The starting design is a nanobody directed against a DUF6915 domain-containing protein from Bacteroidota. All structures and all shifts in binding described here are computed, and none has been checked by experiment.

Target sequence: MSAPHIHAISSAKKYGGVMDDYMEIHAKMDCSKGYFPDNRHRVLTHTMFWIQEVMLPIFGHVMTNSDGKIVSVKDICEQHILEDYRQKFIPTPQDFIQEMEFKDWMQNGRSVPESCKKLYKAKRDFSQSNID

Starting nanobody: QVQLVESGGGLVQPGRSLRLSCAASGYTLSLYATAWYRQAPGKQRELVASINAFGRLYYADSVKGRFTISRDNGKNTVYLQMNSLKPEDTAVYYCNVGADRYWGQGTQVTVSS

Predicted complex (target, then binder):
């Protein structure tokens, strides 16, 4: 388990420049940390979905480090994820979802999550199932 | 609804300057990367310059020292100041926001005698 500054040191070693060149990128890659008591927060930030849909729009495709060298933002982000998985893989959203139990509330609110029930006074009866 | 309006293109002589503008509506440019791309006839579109959400800048080697990208957050506009223009700078210039998320329609820059 690596803190953002450890990844930033690794980026400086790999691509040149200094740790501070990379801190903003790695902090954003780990911004989901603290939502959960363990590393499952990475479902939010550690797949190519986060890189493509959040990181690249914010940081652009390339950056210039303090040595004047051009570095791919996608490469920095992929290396962050690889470092967190012992250089072995980058998980997909499917990898996380396959481990999650599907519940009826996830299907457009067909039921109510337990945590929400005291705020929901009337349980809607679903008239038909679409299991056919 | 996001709109990007480029302006400032035209026909100029070599050695002269132009300033391109990309004004955005429905989108806050300071939250995202904005880039200028260009495409000459028969060539692939190439990245010219960009400014990311944190204000960090990128320039292609072919324009470094001659072009300057900047952002005015109050006007929600990004500029490309193009100095010392050369015939090889002739292209359609496109504003891009969010790393390919949104594109302007382009503005023509022609550098010739």

Residues are numbered sequentially along each chain, not by an antibody scheme. The nanobody sits on a helical patch of the target and the adjoining loop and strands. In CDR1, Tyr32 rests on target Pro57, and Ala33 forms a backbone hydrogen bond with that proline. In CDR2, Asn52, Ala53 and Phe54 cover target Ile58, Phe59 and Glu24, while Arg56 pairs with target Glu24 and Tyr58 lies against target Val62 and Ile70. In CDR3, Ala99 and Asp100 meet target His61, and Arg101 forms a salt bridge with target Glu53.

Each variant carries a single swap in the nanobody and is compared with the reference, the best design up to that point.

## Variant 1: Asp100→Asn

Under Asp100→Asn, the predicted affinity moves downward. Asp100 in CDR3 hydrogen-bonds to target His61, whereas the variant cannot be placed on the target with confidence. Asparagine is similar in size but neutral, so the carboxylate may be the better partner for the histidine.

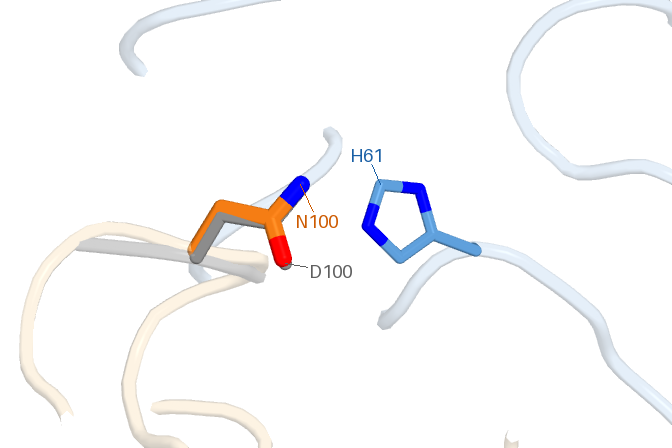
Asp100→Asn beside target His61, with the old side chain in gray, the new one in orange and target residues in blue. Here and below, any dashes link polar atoms that lie close in one sampled model; the description keeps to bonds found in a majority of the models.

## Variant 2: Tyr58→Arg

Tyr58→Arg likely disfavors complex formation, and strongly. The CDR2 tyrosine lies against target Val62 and Ile70, and no reliable pose emerges with arginine. A long, charged side chain is plausibly a poor match for these nonpolar strand residues.

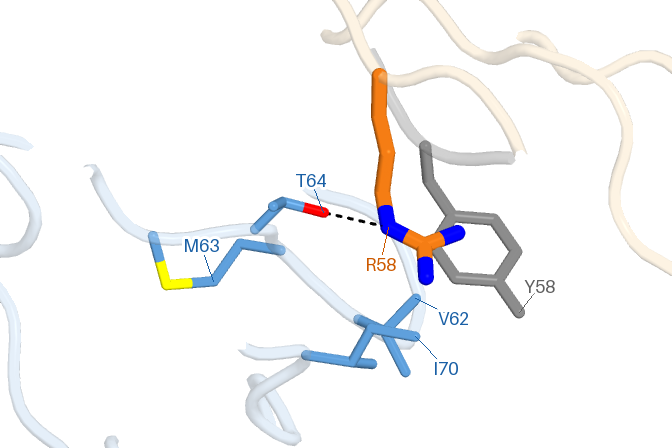
Tyr58→Arg with target Val62, Met63, Thr64 and Ile70.

## Variant 3: Ala99→Met

With Ala99→Met in place, predicted binding falls sharply. Ala99 in CDR3 tucks against target Leu56 and His61. The variant's placement is uncertain, but since methionine is also nonpolar, lack of room is a reasonable explanation.

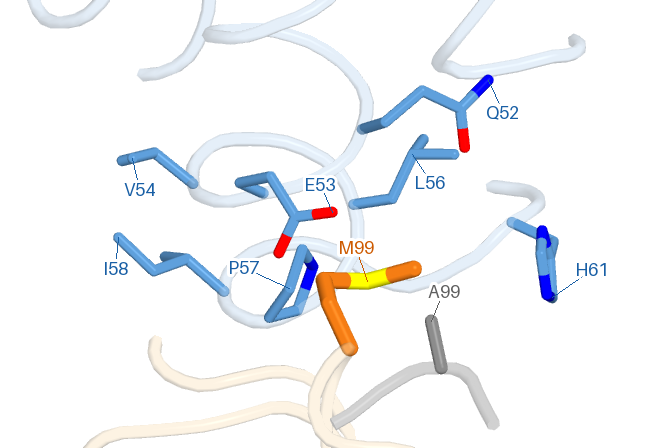
Ala99→Met, laid onto the earlier design's pose, near target Leu56, Pro57 and His61.

## Variant 4: Phe54→His

The model suggests that Phe54→His leaves affinity for the target lower than before. Phe54 in CDR2 contacts target Glu24 and Phe59, and the histidine variant has no dependable binding mode. Its more polar ring may be less suited to lying against the target phenylalanine.

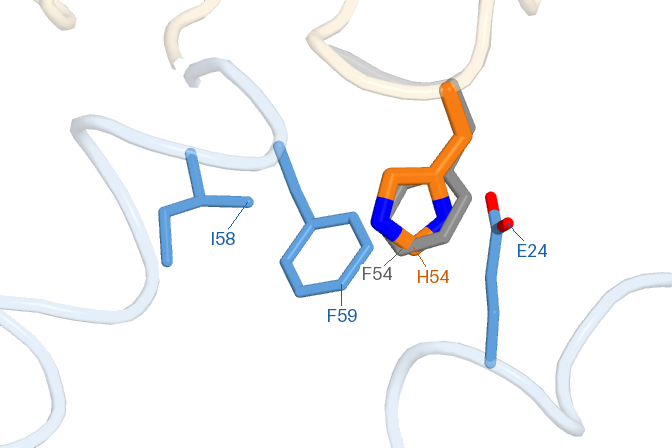
Phe54→His with target Glu24, Ile58 and Phe59.

## Variant 5: Ala99→Asp

Within the binder, the Ala99→Asp change greatly decreases its predicted affinity. No well-defined complex is obtained. Where the alanine methyl meets target Leu56 and His61, aspartate would add bulk and probably bury a charge beside the leucine.

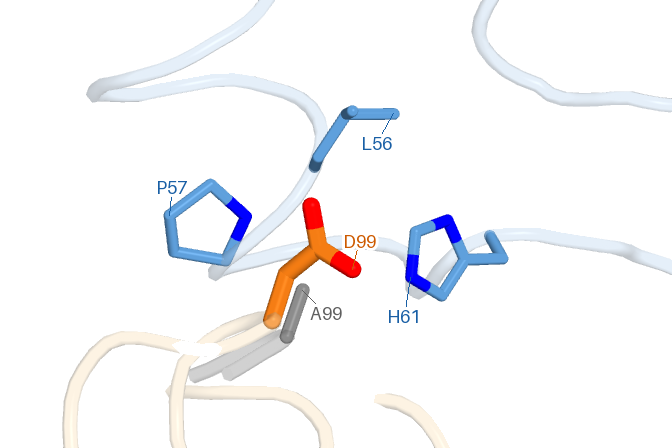
Ala99→Asp with target Leu56, Pro57 and His61.

## Variant 6: Tyr58→Asp

Under Tyr58→Asp, the computed affinity moves downward, and the pose becomes uncertain. Aspartate offers little nonpolar surface to replace the ring against target Val62 and Ile70. Together with the arginine variant, this suggests that charge of either sign is unwelcome here.

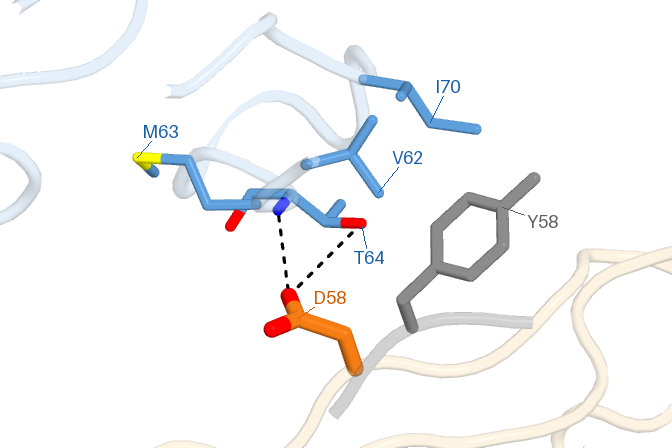
Tyr58→Asp with target Val62, Met63, Thr64 and Ile70.

## Variant 7: Tyr58→Thr

Tyr58→Thr likely favors complex formation. Threonine keeps the contacts with target Val62 and Ile70 and adds hydrogen bonds to target Thr64, including its backbone. Nearby, binder Phe54 gains contact with target Ile58. An uncharged side chain with both a methyl and a hydroxyl appears to serve the nonpolar and polar parts of this strand at once. This variant becomes the reference.

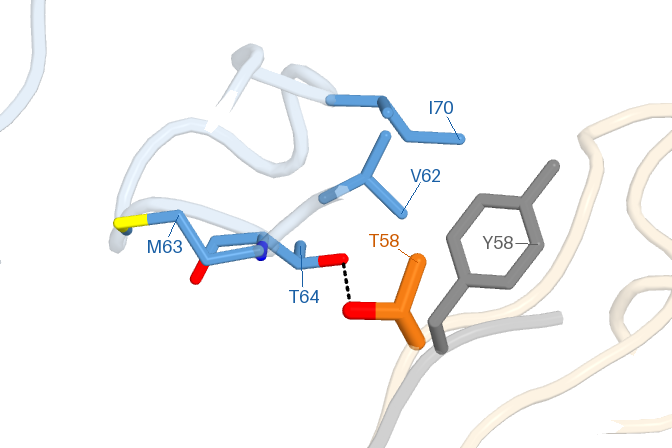
Tyr58→Thr with target Val62, Met63, Thr64 and Ile70.

## Variant 8: Ala99→Asn

With Ala99→Asn in place, modelled binding falls steeply, and no trustworthy pose is found. Nonpolar, charged and neutral polar replacements have now all fared poorly. Each is larger than alanine, which points to a tight space against target Leu56 and His61.

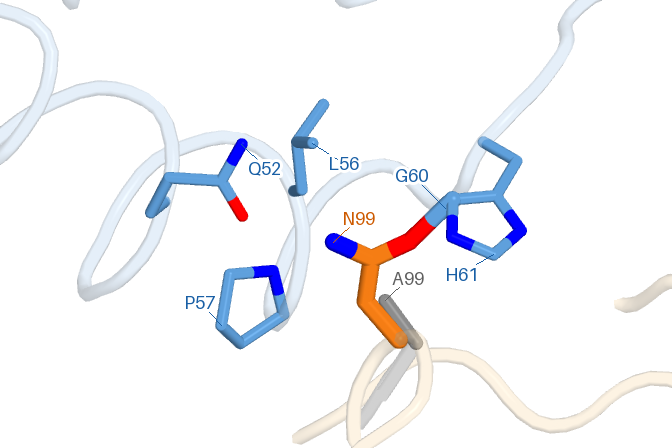
Ala99→Asn with target Leu56, Pro57, Gly60 and His61.

## Variant 9: Phe54→Pro

The model suggests that Phe54→Pro leaves affinity higher than before. In the reference, Phe54 touches target Ile58 and Phe59. Proline keeps the Phe59 contact and meets target Glu24 in place of Ile58, while binder Arg56 gains contact with target Met63. The compact, nonpolar ring may steady the CDR2 turn while still covering the target phenylalanine. The swap is carried forward alongside Thr58.

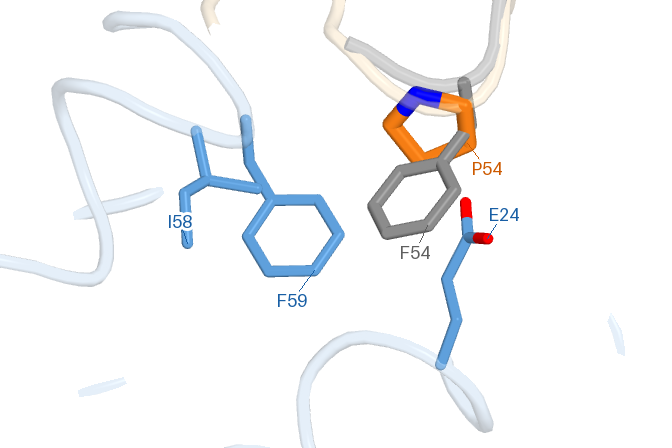
Phe54→Pro with target Glu24, Ile58 and Phe59.

## Variant 10: Arg56→Trp

Within the binder, the Arg56→Trp change increases its predicted affinity. Arg56 in CDR2 forms a salt bridge with target Glu24 and leans on target Met63. Tryptophan gives up the charge pair but spreads across target Glu24, Ile25, Phe59 and Met63, and binder Asn52 gains a hydrogen bond to the backbone of target Phe59. Covering this largely hydrophobic patch seems to be worth more than the salt bridge. The reference now carries Pro54, Trp56 and Thr58.

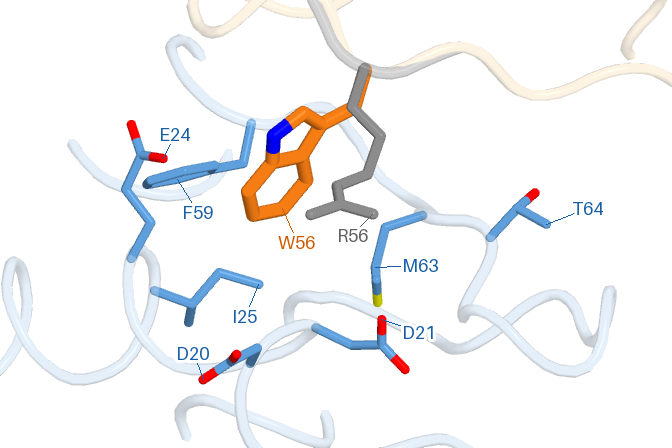
Arg56→Trp with target Glu24, Ile25, Phe59 and Met63.

## Variant 11: Tyr32→Leu

Under Tyr32→Leu, the predicted affinity hardly moves. Both side chains rest on target Pro57, although binder Asp100 loses its packing against target His61 in the variant. This CDR1 position apparently needs some nonpolar surface, but not necessarily a ring. The reference keeps Tyr32.

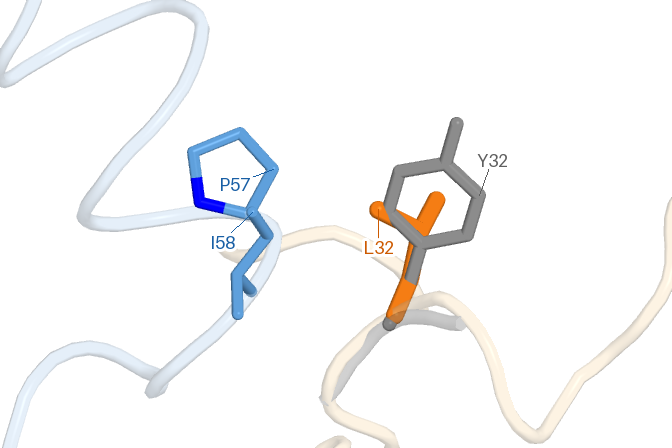
Tyr32→Leu with target Pro57 and Ile58.

## Variant 12: Trp56→Val

Trp56→Val likely disfavors complex formation. The contacts with target Glu24, Ile25, Phe59 and Met63 disappear, and valine only grazes target Thr64. Hydrophobicity alone seems insufficient without the reach and breadth to cover the patch.

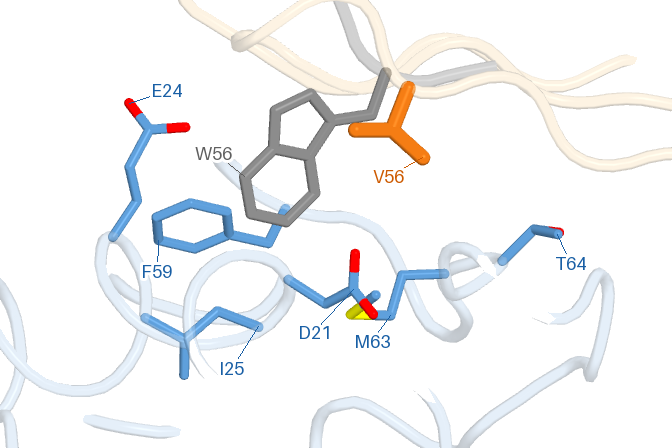
Trp56→Val with target Glu24, Ile25, Phe59, Met63 and Thr64.

## Variant 13: Asn52→Asp

With Asn52→Asp in place, predicted binding falls substantially. Asn52 in CDR2 lies against target Phe59 and hydrogen-bonds to its backbone, whereas the variant lacks a credible pose. Aspartate has nearly the same shape but cannot donate a side-chain hydrogen bond, and its charge may be costly beside the phenylalanine.

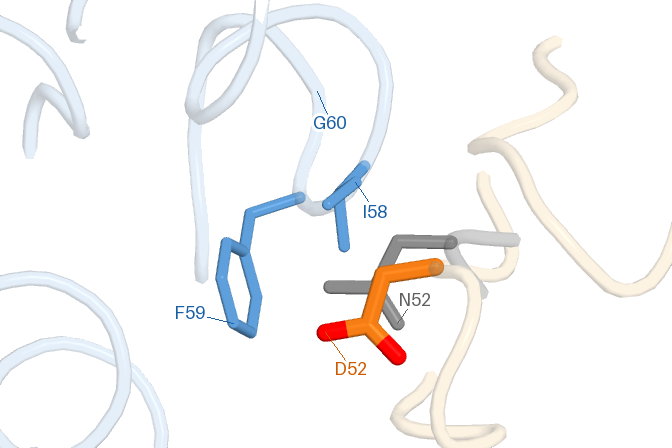
Asn52→Asp with target Ile58, Phe59 and Gly60.

## Variant 14: Asn52→Thr

The model suggests that Asn52→Thr leaves affinity far lower than before. Threonine still touches target Phe59, but the hydrogen bond to its backbone is gone. Because a neutral replacement also fares badly, the length and bonding geometry of the asparagine amide probably matter.

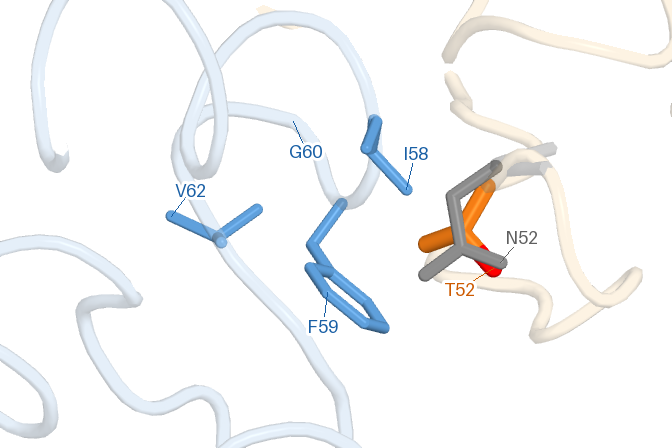
Asn52→Thr with target Ile58, Phe59, Gly60 and Val62.

## Variant 15: Leu57→Asn

Within the binder, the Leu57→Asn change does not appreciably alter its computed affinity. Either residue merely brushes target Thr64, so the side chain at this CDR2 position seems to contribute little. Leu57 stays in the reference.

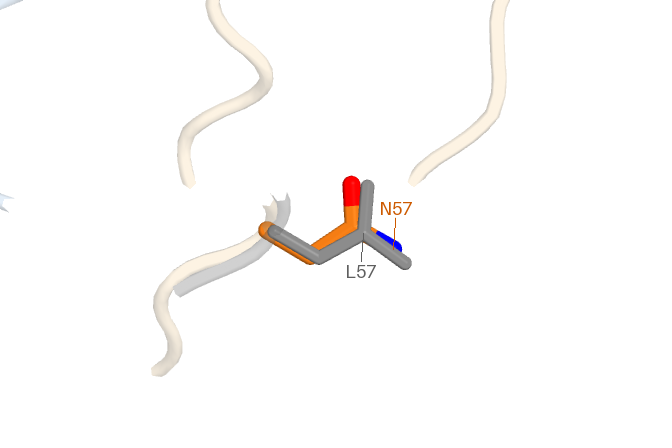
Leu57→Asn, with no target residue close enough to be drawn.

## Variant 16: Pro54→Tyr

Under Pro54→Tyr, the expected affinity moves downward. Tyrosine retains the contacts with target Glu24 and Phe59 and adds one with target Ile58, so the contacts do not explain the decline. Proline, also preferred over phenylalanine, may help mainly by constraining the loop.

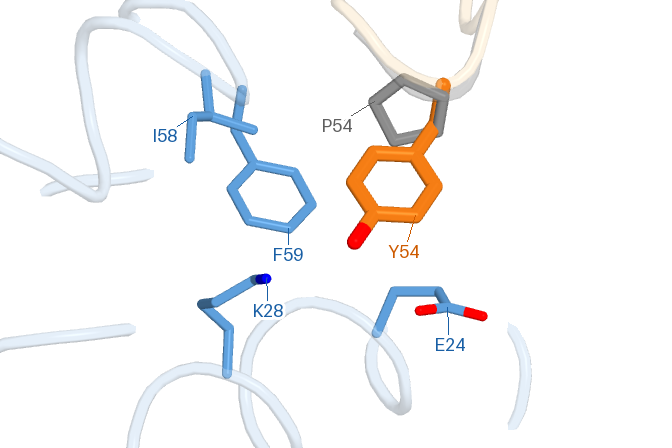
Pro54→Tyr with target Glu24, Lys28, Ile58 and Phe59.

## Variant 17: Gly98→Ser

Gly98→Ser likely leaves complex formation largely unaffected. Gly98 in CDR3 is only just in contact with target Pro57, and serine packs against it more fully. Meanwhile, binder Arg101 loses a hydrogen bond to the backbone of target Glu53, and the two effects may cancel. The reference keeps Gly98.

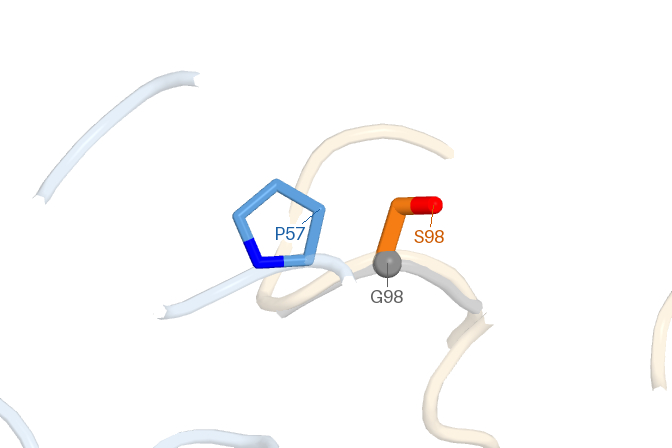
Gly98→Ser beside target Pro57.

## The resulting design and the target's preferences

The best design combines Phe54→Pro, Arg56→Trp and Tyr58→Thr, all in CDR2. It is predicted to bind far better than the starting nanobody, and its interface is modelled with confidence.

Final nanobody: QVQLVESGGGLVQPGRSLRLSCAASGYTLSLYATAWYRQAPGKQRELVASINAPGWLTYADSVKGRFTISRDNGKNTVYLQMNSLKPEDTAVYYCNVGADRYWGQGTQVTVSS

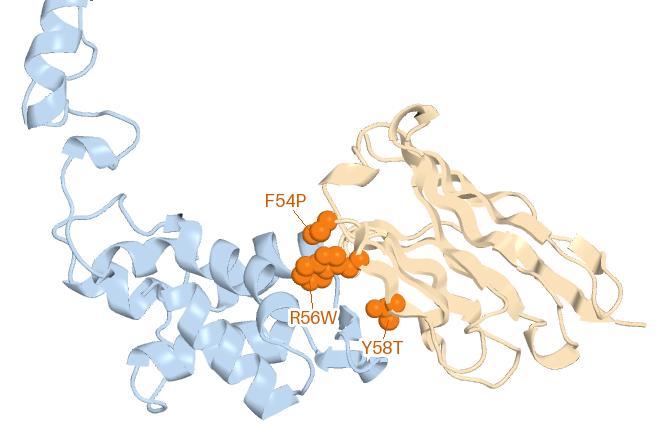
The whole final complex, with the target in pale blue, the binder in pale orange and the side chains that differ from the start as orange spheres.

The predictions favor a binder that combines backbone hydrogen bonds along target Pro57 to Phe59 with coverage of the neighboring hydrophobic surface. Binder Ala33 and Ala53 bond through their main chains, and position 52 prefers asparagine, whose amide reaches the backbone of target Phe59. Binder position 54 does best with proline, and position 56 with a broad aromatic side chain spanning target Ile25, Phe59 and Met63. At binder position 58, threonine suits both the packing against target Val62 and Ile70 and the hydrogen bonding to target Thr64.

In CDR3, the predictions favor a small alanine at 99 and aspartate at 100, beside target His61. Binder Arg101 keeps its salt bridge with target Glu53, though it was never varied. Binder positions 32, 57 and 98 each tolerate the one replacement tried, without gain. The changes to avoid in the binder are added bulk at 99, charge at 58, loss of the amide at 52 or the carboxylate at 100, an aromatic ring in place of Pro54, and a short side chain at 56.